Biochemist: An arginine lies right beside a histidine in this site on a papain family cysteine protease, and our binder is a nanobody.

The target sequence is: MVKIIVDLRSKFGVARDQNPRPTCMAFAASDTHAALRPAWTPLSAEWAYYHAVKRDGGQPEDGSTLASMLAAIKSDGQPVEPEWPYIQSTPINVATWVPPKPSALFFRDHEACKAGLQDLVDQLDAGVPVLITMTLSNAFYLPDTDGVVDRNEAIDPKRRHAVVAAGHGERAGKRLVLIRNSWGGGWGLNGYAWLAEDYLTPRLIEASILTTEI

The starting nanobody, numbered sequentially rather than by an antibody scheme, is: QVQLQESGGGLVQAGGSLRLTCALSERTESIIELGWFRQPPGKEREFVASLWSSNGNTHYTDSVKGRFTISRDNAENTLYLQMNSLKTEDTAVYYCAADDPPYYGGESDFDYWGQGTQVTVSS

Computed backbone of the complex, before any changes:
Amino acid sequence: MVKIIVDLRSKFGVARDQNPRPTCMAFAASDTHAALRPAWTPLSAEWAYYHAVKRDGGQPEDGSTLASMLAAIKSDGQPVEPEWPYIQSTPINVATWVPPKPSALFFRDHEACKAGLQDLVDQLDAGVPVLITMTLSNAFYLPDTDGVVDRNEAIDPKRRHAVVAAGHGERAGKRLVLIRNSWGGGWGLNGYAWLAEDYLTPRLIEASILTTEI
Amino acid sequence: QVQLQESGGGLVQAGGSLRLTCALSERTESIIELGWFRQPPGKEREFVASLWSSNGNTHYTDSVKGRFTISRDNAENTLYLQMNSLKTEDTAVYYCAADDPPYYGGESDFDYWGQGTQVTVSS
Repeated sequence: MVKIIVDLRSKFGVARDQNPRPTCMAFAASDTHAALRPAWTPLSAEWAYYHAVKRDGGQPEDGSTLASMLAAIKSDGQPVEPEWPYIQSTPINVATWVPPKPSALFFRDHEACKAGLQDLVDQLDAGVPVLITMTLSNAFYLPDTDGVVDRNEAIDPKRRHAVVAAGHGERAGKRLVLIRNSWGGGWGLNGYAWLAEDYLTPRLIEASILTTEI
Repeated sequence: QVQLQESGGGLVQAGGSLRLTCALSERTESIIELGWFRQPPGKEREFVASLWSSNGNTHYTDSVKGRFTISRDNAENTLYLQMNSLKTEDTAVYYCAADDPPYYGGESDFDYWGQGTQVTVSS
């Protein structure tokens, strides 16, 4: 049974689903941004992904970098989700993949964090969700009945994913970090899972927070 | 564009040590993953070690754990591979590589590669 120490899930709405597109960063960043606004309204992941991909000089199938995603949220902003709804499959004709004209855009500054377990815990203790990147393994796909991922597996540096750290707790004396994923509410505990410190620490790659509204 | 240049290869007896150096042409604060690969004679290039500069986390292939150490000197803009207790099966061309910046969600490979340095371990 997980002992919850910090739980920021109330800042978020229903977990979203990226489908089989390489858009994990767009969902993690968009949901972190939306969680900082006064009331939860999903922000357009398609808009964020489009601008990050353009800043990366890439194509819709390429994924995105953290730096370009953060720059996009800061400088290109995001409208609410209904203004450009997420497209469930990778756009084939990039000439027609263009942003609509939005009625309003929301912009957010950002700050890099150290990508360490205690650094995450410090931000979460301050009530701040953390955008993180990590490597995956097979255990990540199947959290246990408590929603915990705790299996030690070989690290594949190329299986990379982005999620939101949204809390921390412990089980049996081991620290856990609560993460919000973008694989829908059927994964884990309604789209969330607890990552054990032994699982997360060697897999953690980058971390950032969103800061001042611009 | 980052350019990578390996040095420090050579001939060494089994049980000996070598330190490989990889000079990076630019300041690399945005580089998140740096790595060493090797290509043994007649085999495909294989992963040896990597380092994430964001937090210092390191990863090693099983055959080198405890013998090889990857490290980085940001001031000198240099990646190292300290190879101790060398074995004849460590004979290979060693390459350094950088993935700058890492992409998430898509497939990516290391963006930049050095030209390689030969390591030969004699029995």

How do they meet?

Structural biologist: Every structure and outcome here is computed, with no measurement behind it. The target's Arg160 forms salt bridges with the nanobody's Glu33 and Asp99. CDR2 lies along target residues Thr201 to Ile205, while Tyr104 of CDR3 reaches in among the target's Met25, Thr133, Arg160 and Glu206.

Biochemist: Each round mutates the parent, the best nanobody so far. What does Trp52→Met + Asp99→Tyr do?

Structural biologist: Predicted binding is far weaker. In CDR2, Trp52 covers the target's Thr135 and Arg203 to Ile205; in CDR3, Asp99 pairs with Arg160. A broad ring and a charge go together, and the mutant cannot be placed reliably, so either could be responsible.

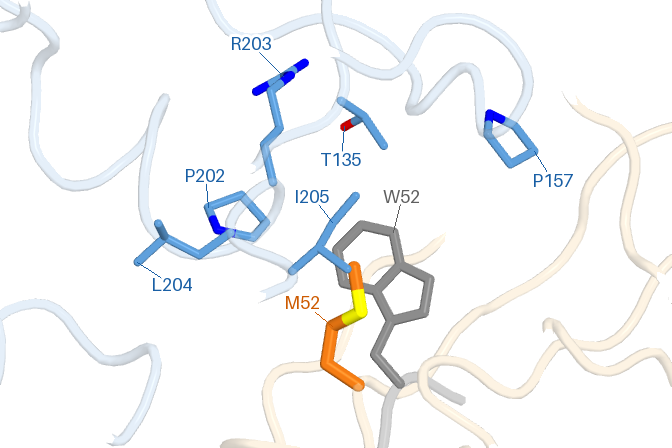
Trp52→Met near target Thr135 and Arg203 to Ile205, with the old side chain gray, the new one orange and target residues blue. These views use one predicted model apiece and draw its polar contacts as dashes; the discussion ignores those that don't recur across predictions.

Biochemist: And Asn55→Gln + Tyr103→Trp?

Structural biologist: Predicted affinity is much lower, and the pose is uncertain. Asn55 in CDR2 hydrogen-bonds to the target backbone at Ala115 and Leu204, as Tyr103 in CDR3 does at Asp56. Larger side chains might spoil either fit.

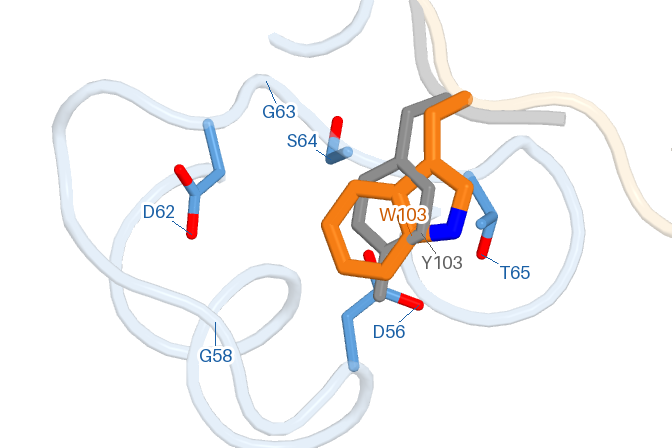
Tyr103→Trp near target Asp56, Ser64 and Thr65.

Biochemist: What about Asp109→Glu in CDR3?

Structural biologist: It is predicted to improve binding and joins the parent. Aspartate only grazes the target's Lys158, and glutamate makes no lasting contact, so the interface offers no explanation.

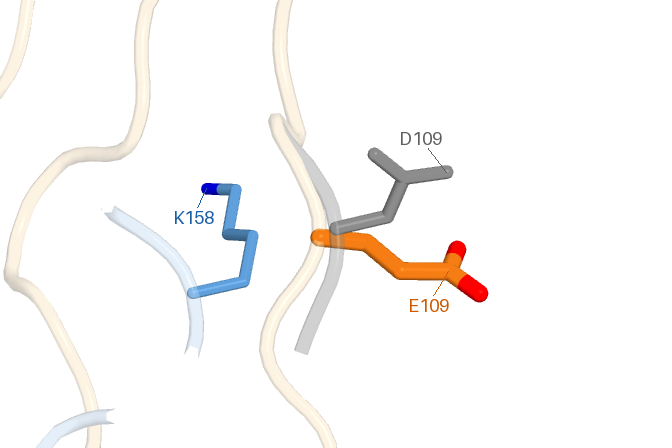
Asp109→Glu near target Lys158.

Biochemist: How does Glu33→Tyr + Pro102→Gln + Gly106→Lys fare?

Structural biologist: It scores far below the parent, without a dependable pose. CDR1 loses an acid that pairs with the target's Arg160. Pro102 and Gly106 hardly meet the target, but proline's rigidity and glycine's flexibility may shape CDR3.

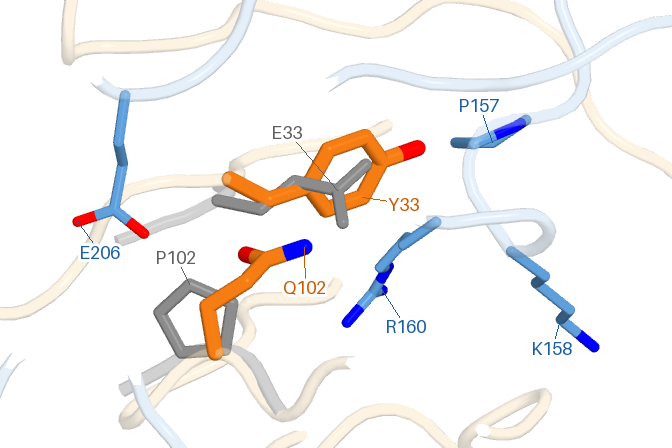
Pro102→Gln and Glu33→Tyr near target Arg160 and Glu206.

Biochemist: Take Ser54→Thr + Asp99→Glu + Pro101→Asn.

Structural biologist: Predicted binding is stronger, and all three are kept. Each preserves its role: Thr54 in CDR2 bonds to the target's Ile205 backbone, Glu99 pairs with Arg160, and Asn101 in CDR3 rests on Thr65. Tyr103 gains contact with the target's Gly63, while Tyr104 loses packing against Glu206. No single mutation can be credited.

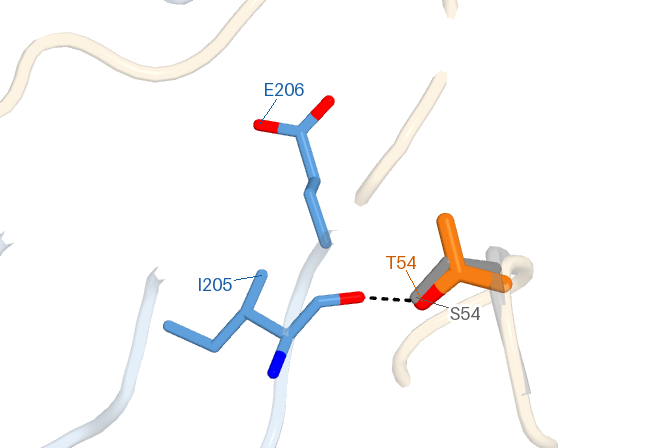
Ser54→Thr near target Ile205 and Glu206.

Biochemist: What happens with Gly105→Arg?

Structural biologist: It is predicted to impair binding severely. This CDR3 glycine skims the target's Pro22, Cys24, Gly63 and Arg160. Arginine adds packing and a backbone hydrogen bond at the target's Asp62, but Tyr104 loses contact with Ile205. A bulky cation may fit poorly so near Arg160, despite the added contacts.

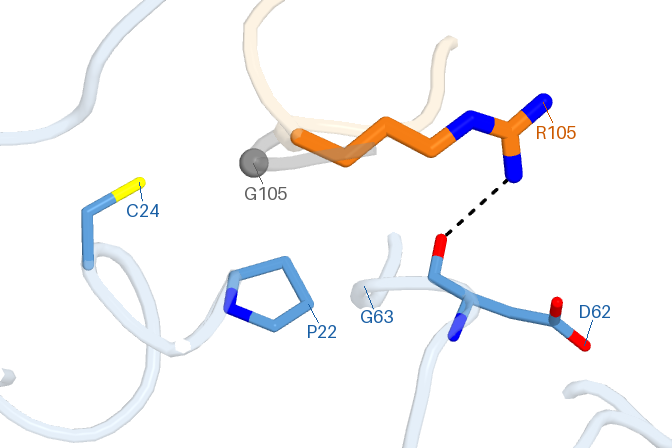
Gly105→Arg near target Pro22, Cys24, Asp62 and Gly63.

Biochemist: And Asn101→Gly + Glu107→Phe, both in CDR3?

Structural biologist: Predicted affinity is lower. Glycine gives up most of asparagine's contact with the target's Thr65, and phenylalanine, like glutamate, merely brushes Asp62. Lost packing is a plausible cause, though the mutations are not separated.

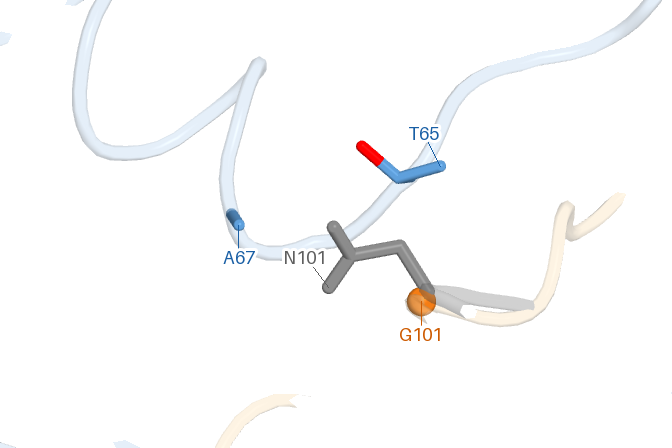
Asn101→Gly near target Thr65 and Ala67.

Biochemist: How about Thr54→Tyr + Glu99→Asp?

Structural biologist: Predicted binding is much weaker, with no trustworthy placement. Aspartate already pairs with the target's Arg160 in the starting design, so I suspect the tyrosine, which probably cannot reproduce threonine's short reach to the Ile205 backbone.

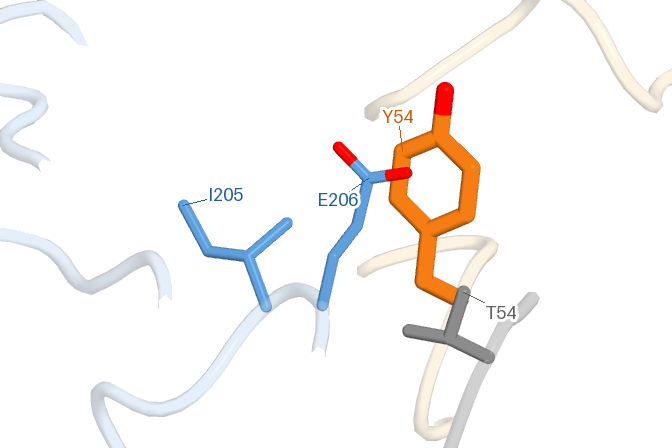
Thr54→Tyr near target Ile205 and Glu206.

Biochemist: What does Ser50→Leu + Phe110→Tyr give?

Structural biologist: The pair scores above the parent and is carried forward. In CDR2, leucine settles against the target's Pro157, which serine scarcely reaches, and framework Phe47 joins it. Proline's nonpolar ring suits such neighbours. Trp52 gains packing too, although Asn57 and Ser108 lose hydrogen bonds to the target's Pro202 and Arg160. Position 110 in CDR3 makes no steady contact either way.

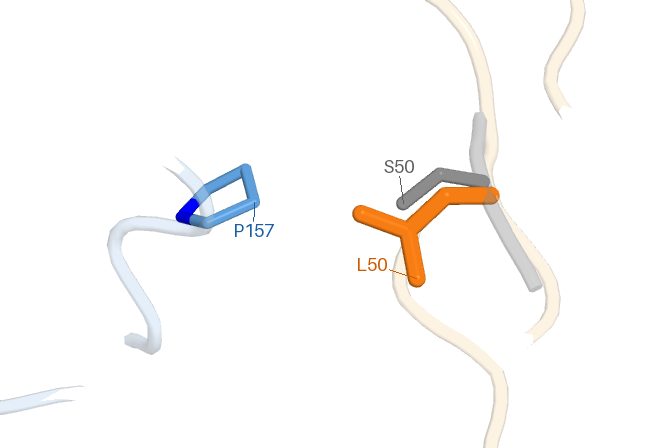
Ser50→Leu near target Pro157.

Biochemist: And Trp52→Phe alone?

Structural biologist: It is predicted to weaken binding. The smaller ring keeps the target's Arg203 and Ile205 and picks up Leu204, but loses Thr135. Leu50 also leaves Pro157, and Glu99 loses its salt bridge. Other contacts form, but apparently do not compensate.

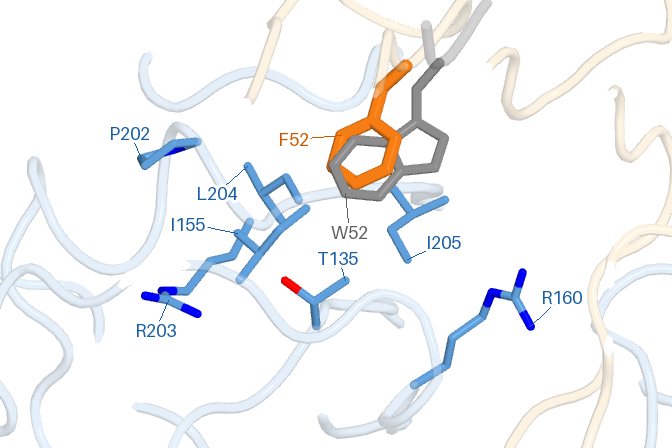
Trp52→Phe near target Thr135 and Arg203 to Ile205.

Biochemist: What about going back with Leu50→Ser?

Structural biologist: Predicted affinity is lower. Both position 50 and Phe47 lose their hold on the target's Pro157. Since Tyr110 remains, this isolates leucine's contribution and supports a small hydrophobic cluster there.

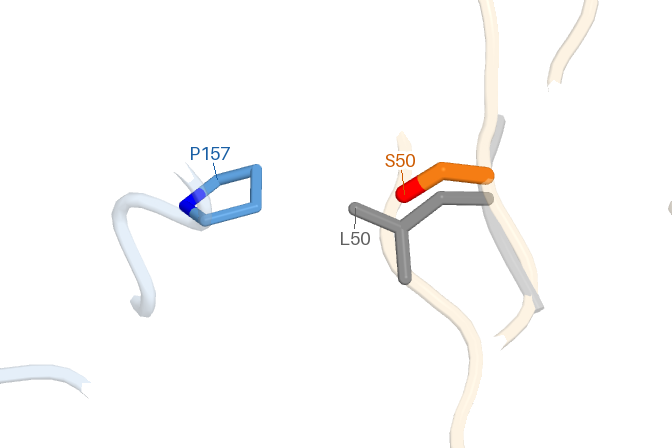
Leu50→Ser near target Pro157.

Biochemist: What does Tyr104→Phe do?

Structural biologist: Predicted binding is far weaker. The ring still lies against the target's Met25, Thr133 and Arg160, now with His161 and Ile205, and the backbone bond to Ser64 survives. But the hydroxyl's hydrogen bonds to Thr133 and Glu206 vanish, probably leaving those polar groups poorly satisfied beside a nonpolar ring.

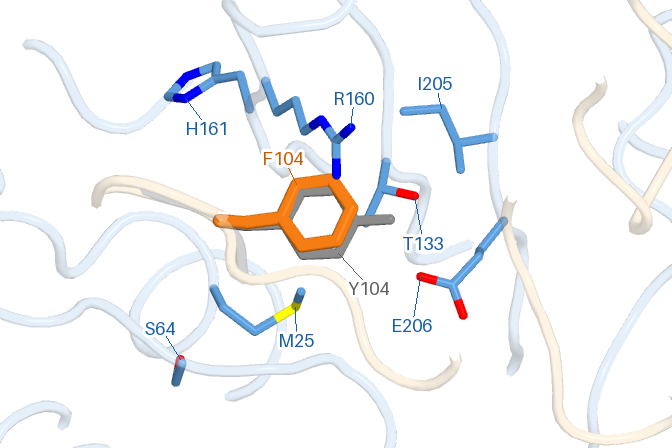
Tyr104→Phe near target Met25, Thr133, Arg160 and Glu206.

Biochemist: Consider Glu33→Ile + Asn101→Glu.

Structural biologist: That scores below the parent. Isoleucine cannot form glutamate's salt bridge and hardly reaches the target's Arg160. Glu101 keeps Thr65 and adds Ala67, so the missing charge pair is the likelier cause.

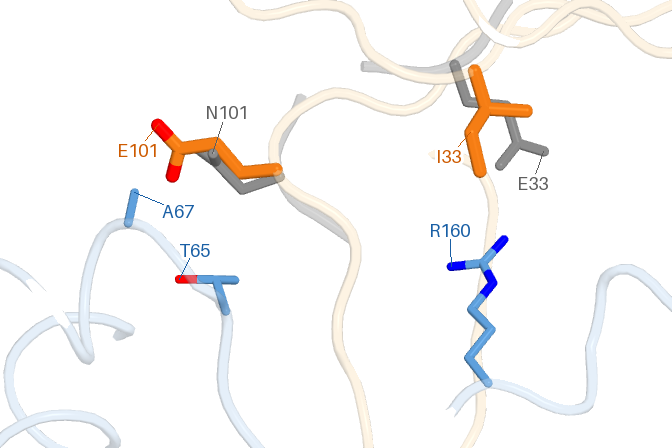
Asn101→Glu and Glu33→Ile near target Thr65, Ala67 and Arg160.

Biochemist: And Glu29→Asp + Trp52→Phe + Tyr103→Pro?

Structural biologist: Predicted affinity is about unchanged, so the parent stays. Position 29 in CDR1 remains off the interface. Phe52 loses the target's Thr135 and Arg203, Pro103 gives up tyrosine's packing on Asp56 and Asp62 to Thr65, and Glu99 loses its bridge. New contacts, from Phe47 and Leu50 to the target's Ile155 and from Pro102 to Arg160, may compensate, but do not clearly explain the tie.

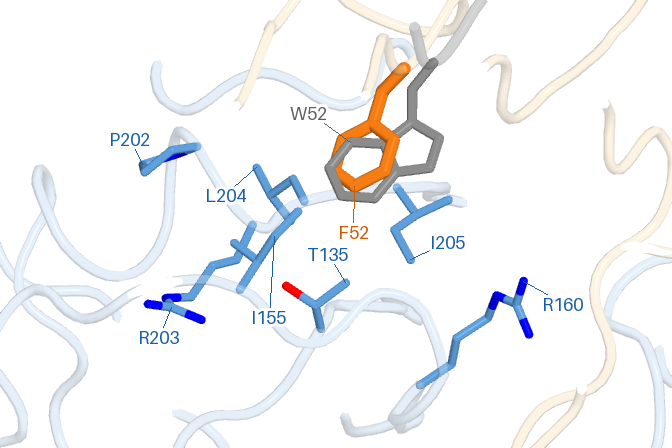
Trp52→Phe near target Thr135, Ile155 and Arg203 to Ile205.

Biochemist: How does Glu29→Asp + Ser53→Thr fare?

Structural biologist: Together they are predicted to strengthen binding, and both enter the parent. Neither position contacts the target steadily before or after. An effect on the shape of CDR1 or CDR2 is possible, but the contacts do not show why.

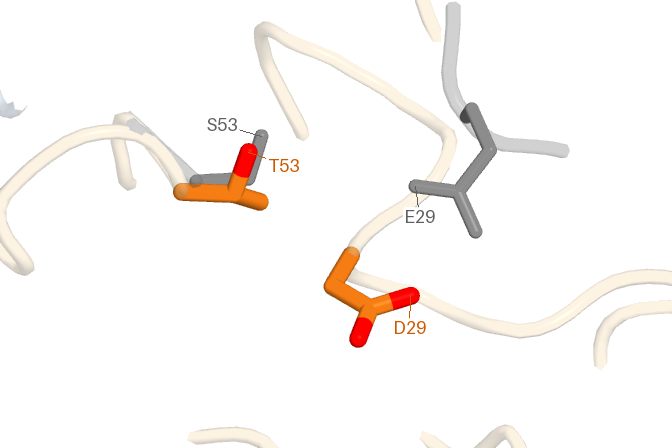
Glu29→Asp and Ser53→Thr, with the old binder laid onto the new pose and no target residue close enough to draw.

Biochemist: What about Ile32→Leu + Thr54→Val + Gly106→Asp?

Structural biologist: Predicted affinity is far lower, and no pose is convincing. Ile32 in CDR1 leans on the target's Glu206, and leucine changes that shape. Valine lacks threonine's hydroxyl for bonding to Ile205, while Asp106 could bring a negative charge near the target's Asp62. Any of these might contribute.

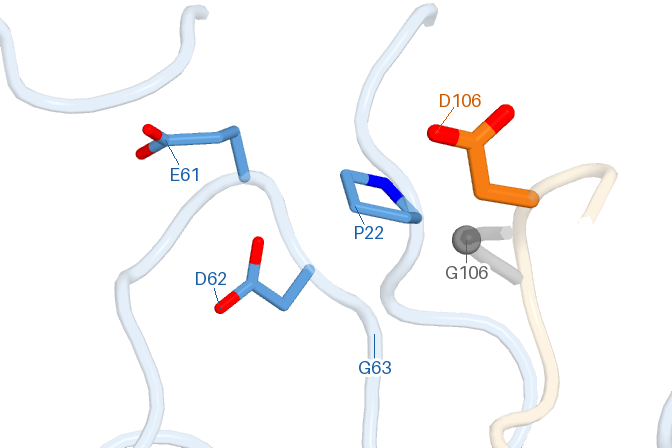
Gly106→Asp near target Pro22, Glu61, Asp62 and Gly63.

Biochemist: And Asn57→Phe + His59→Phe + Tyr104→Phe?

Structural biologist: It scores far below the parent. In CDR2, the new rings keep contact with the target's Pro202 and Ile155, but Asn57's bonds to the Thr201 and Leu204 backbone disappear. Asn55's bond to Ala115 and Glu99's bridge go too. Phe104 again lacks its hydroxyl, costly even alone, so the other mutations cannot be judged separately.

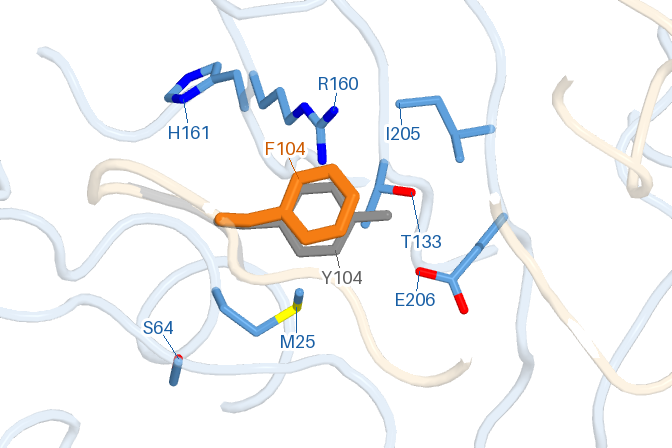
Tyr104→Phe near target Thr133, His161, Ile205 and Glu206.

Biochemist: Which design comes out best overall?

Structural biologist: The one carrying Glu29→Asp + Ser50→Leu + Ser53→Thr + Ser54→Thr + Asp99→Glu + Pro101→Asn + Asp109→Glu + Phe110→Tyr. Its predicted binding is far stronger than the starting nanobody's, with a confidently modelled interface.

Its sequence is: QVQLQESGGGLVQAGGSLRLTCALSERTDSIIELGWFRQPPGKEREFVALLWTTNGNTHYTDSVKGRFTISRDNAENTLYLQMNSLKTEDTAVYYCAAEDNPYYGGESEYDYWGQGTQVTVSS

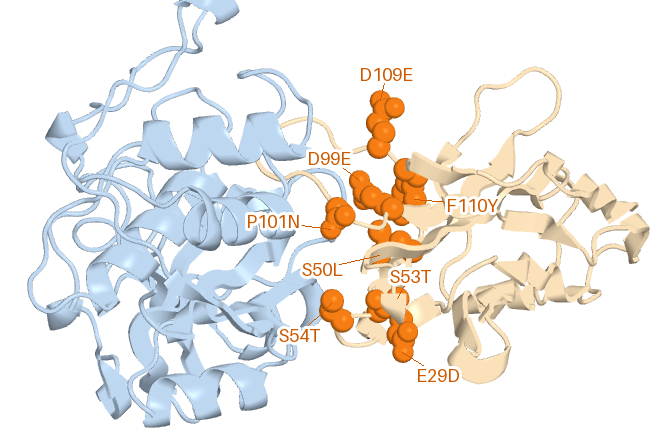
The final complex, with the target pale blue, the binder pale orange and side chains that differ from the start as orange spheres.

Biochemist: So what does this target want from a binder?

Structural biologist: The predictions favor tyrosine at nanobody position 104, its hydroxyl meeting the target's Thr133 and Glu206, and leucine at 50, joining Phe47 against Pro157. Tryptophan at 52 beats phenylalanine as a lone change, and glycine at 105 far outdoes arginine.

With less certainty, because those mutations come in groups, they favor acids at 33 and 99 facing the target's Arg160, a side chain at 101 to meet Thr65, and compact polar residues at 54, 55 and 57 to bond with the target's backbone. Tyr103 makes broad contact, but proline is tolerated there in one combination.

What they disfavor is bulky positive charge at 105, a shrunken side chain at 50, and trading a well-placed hydroxyl or charge for nonpolar surface alone.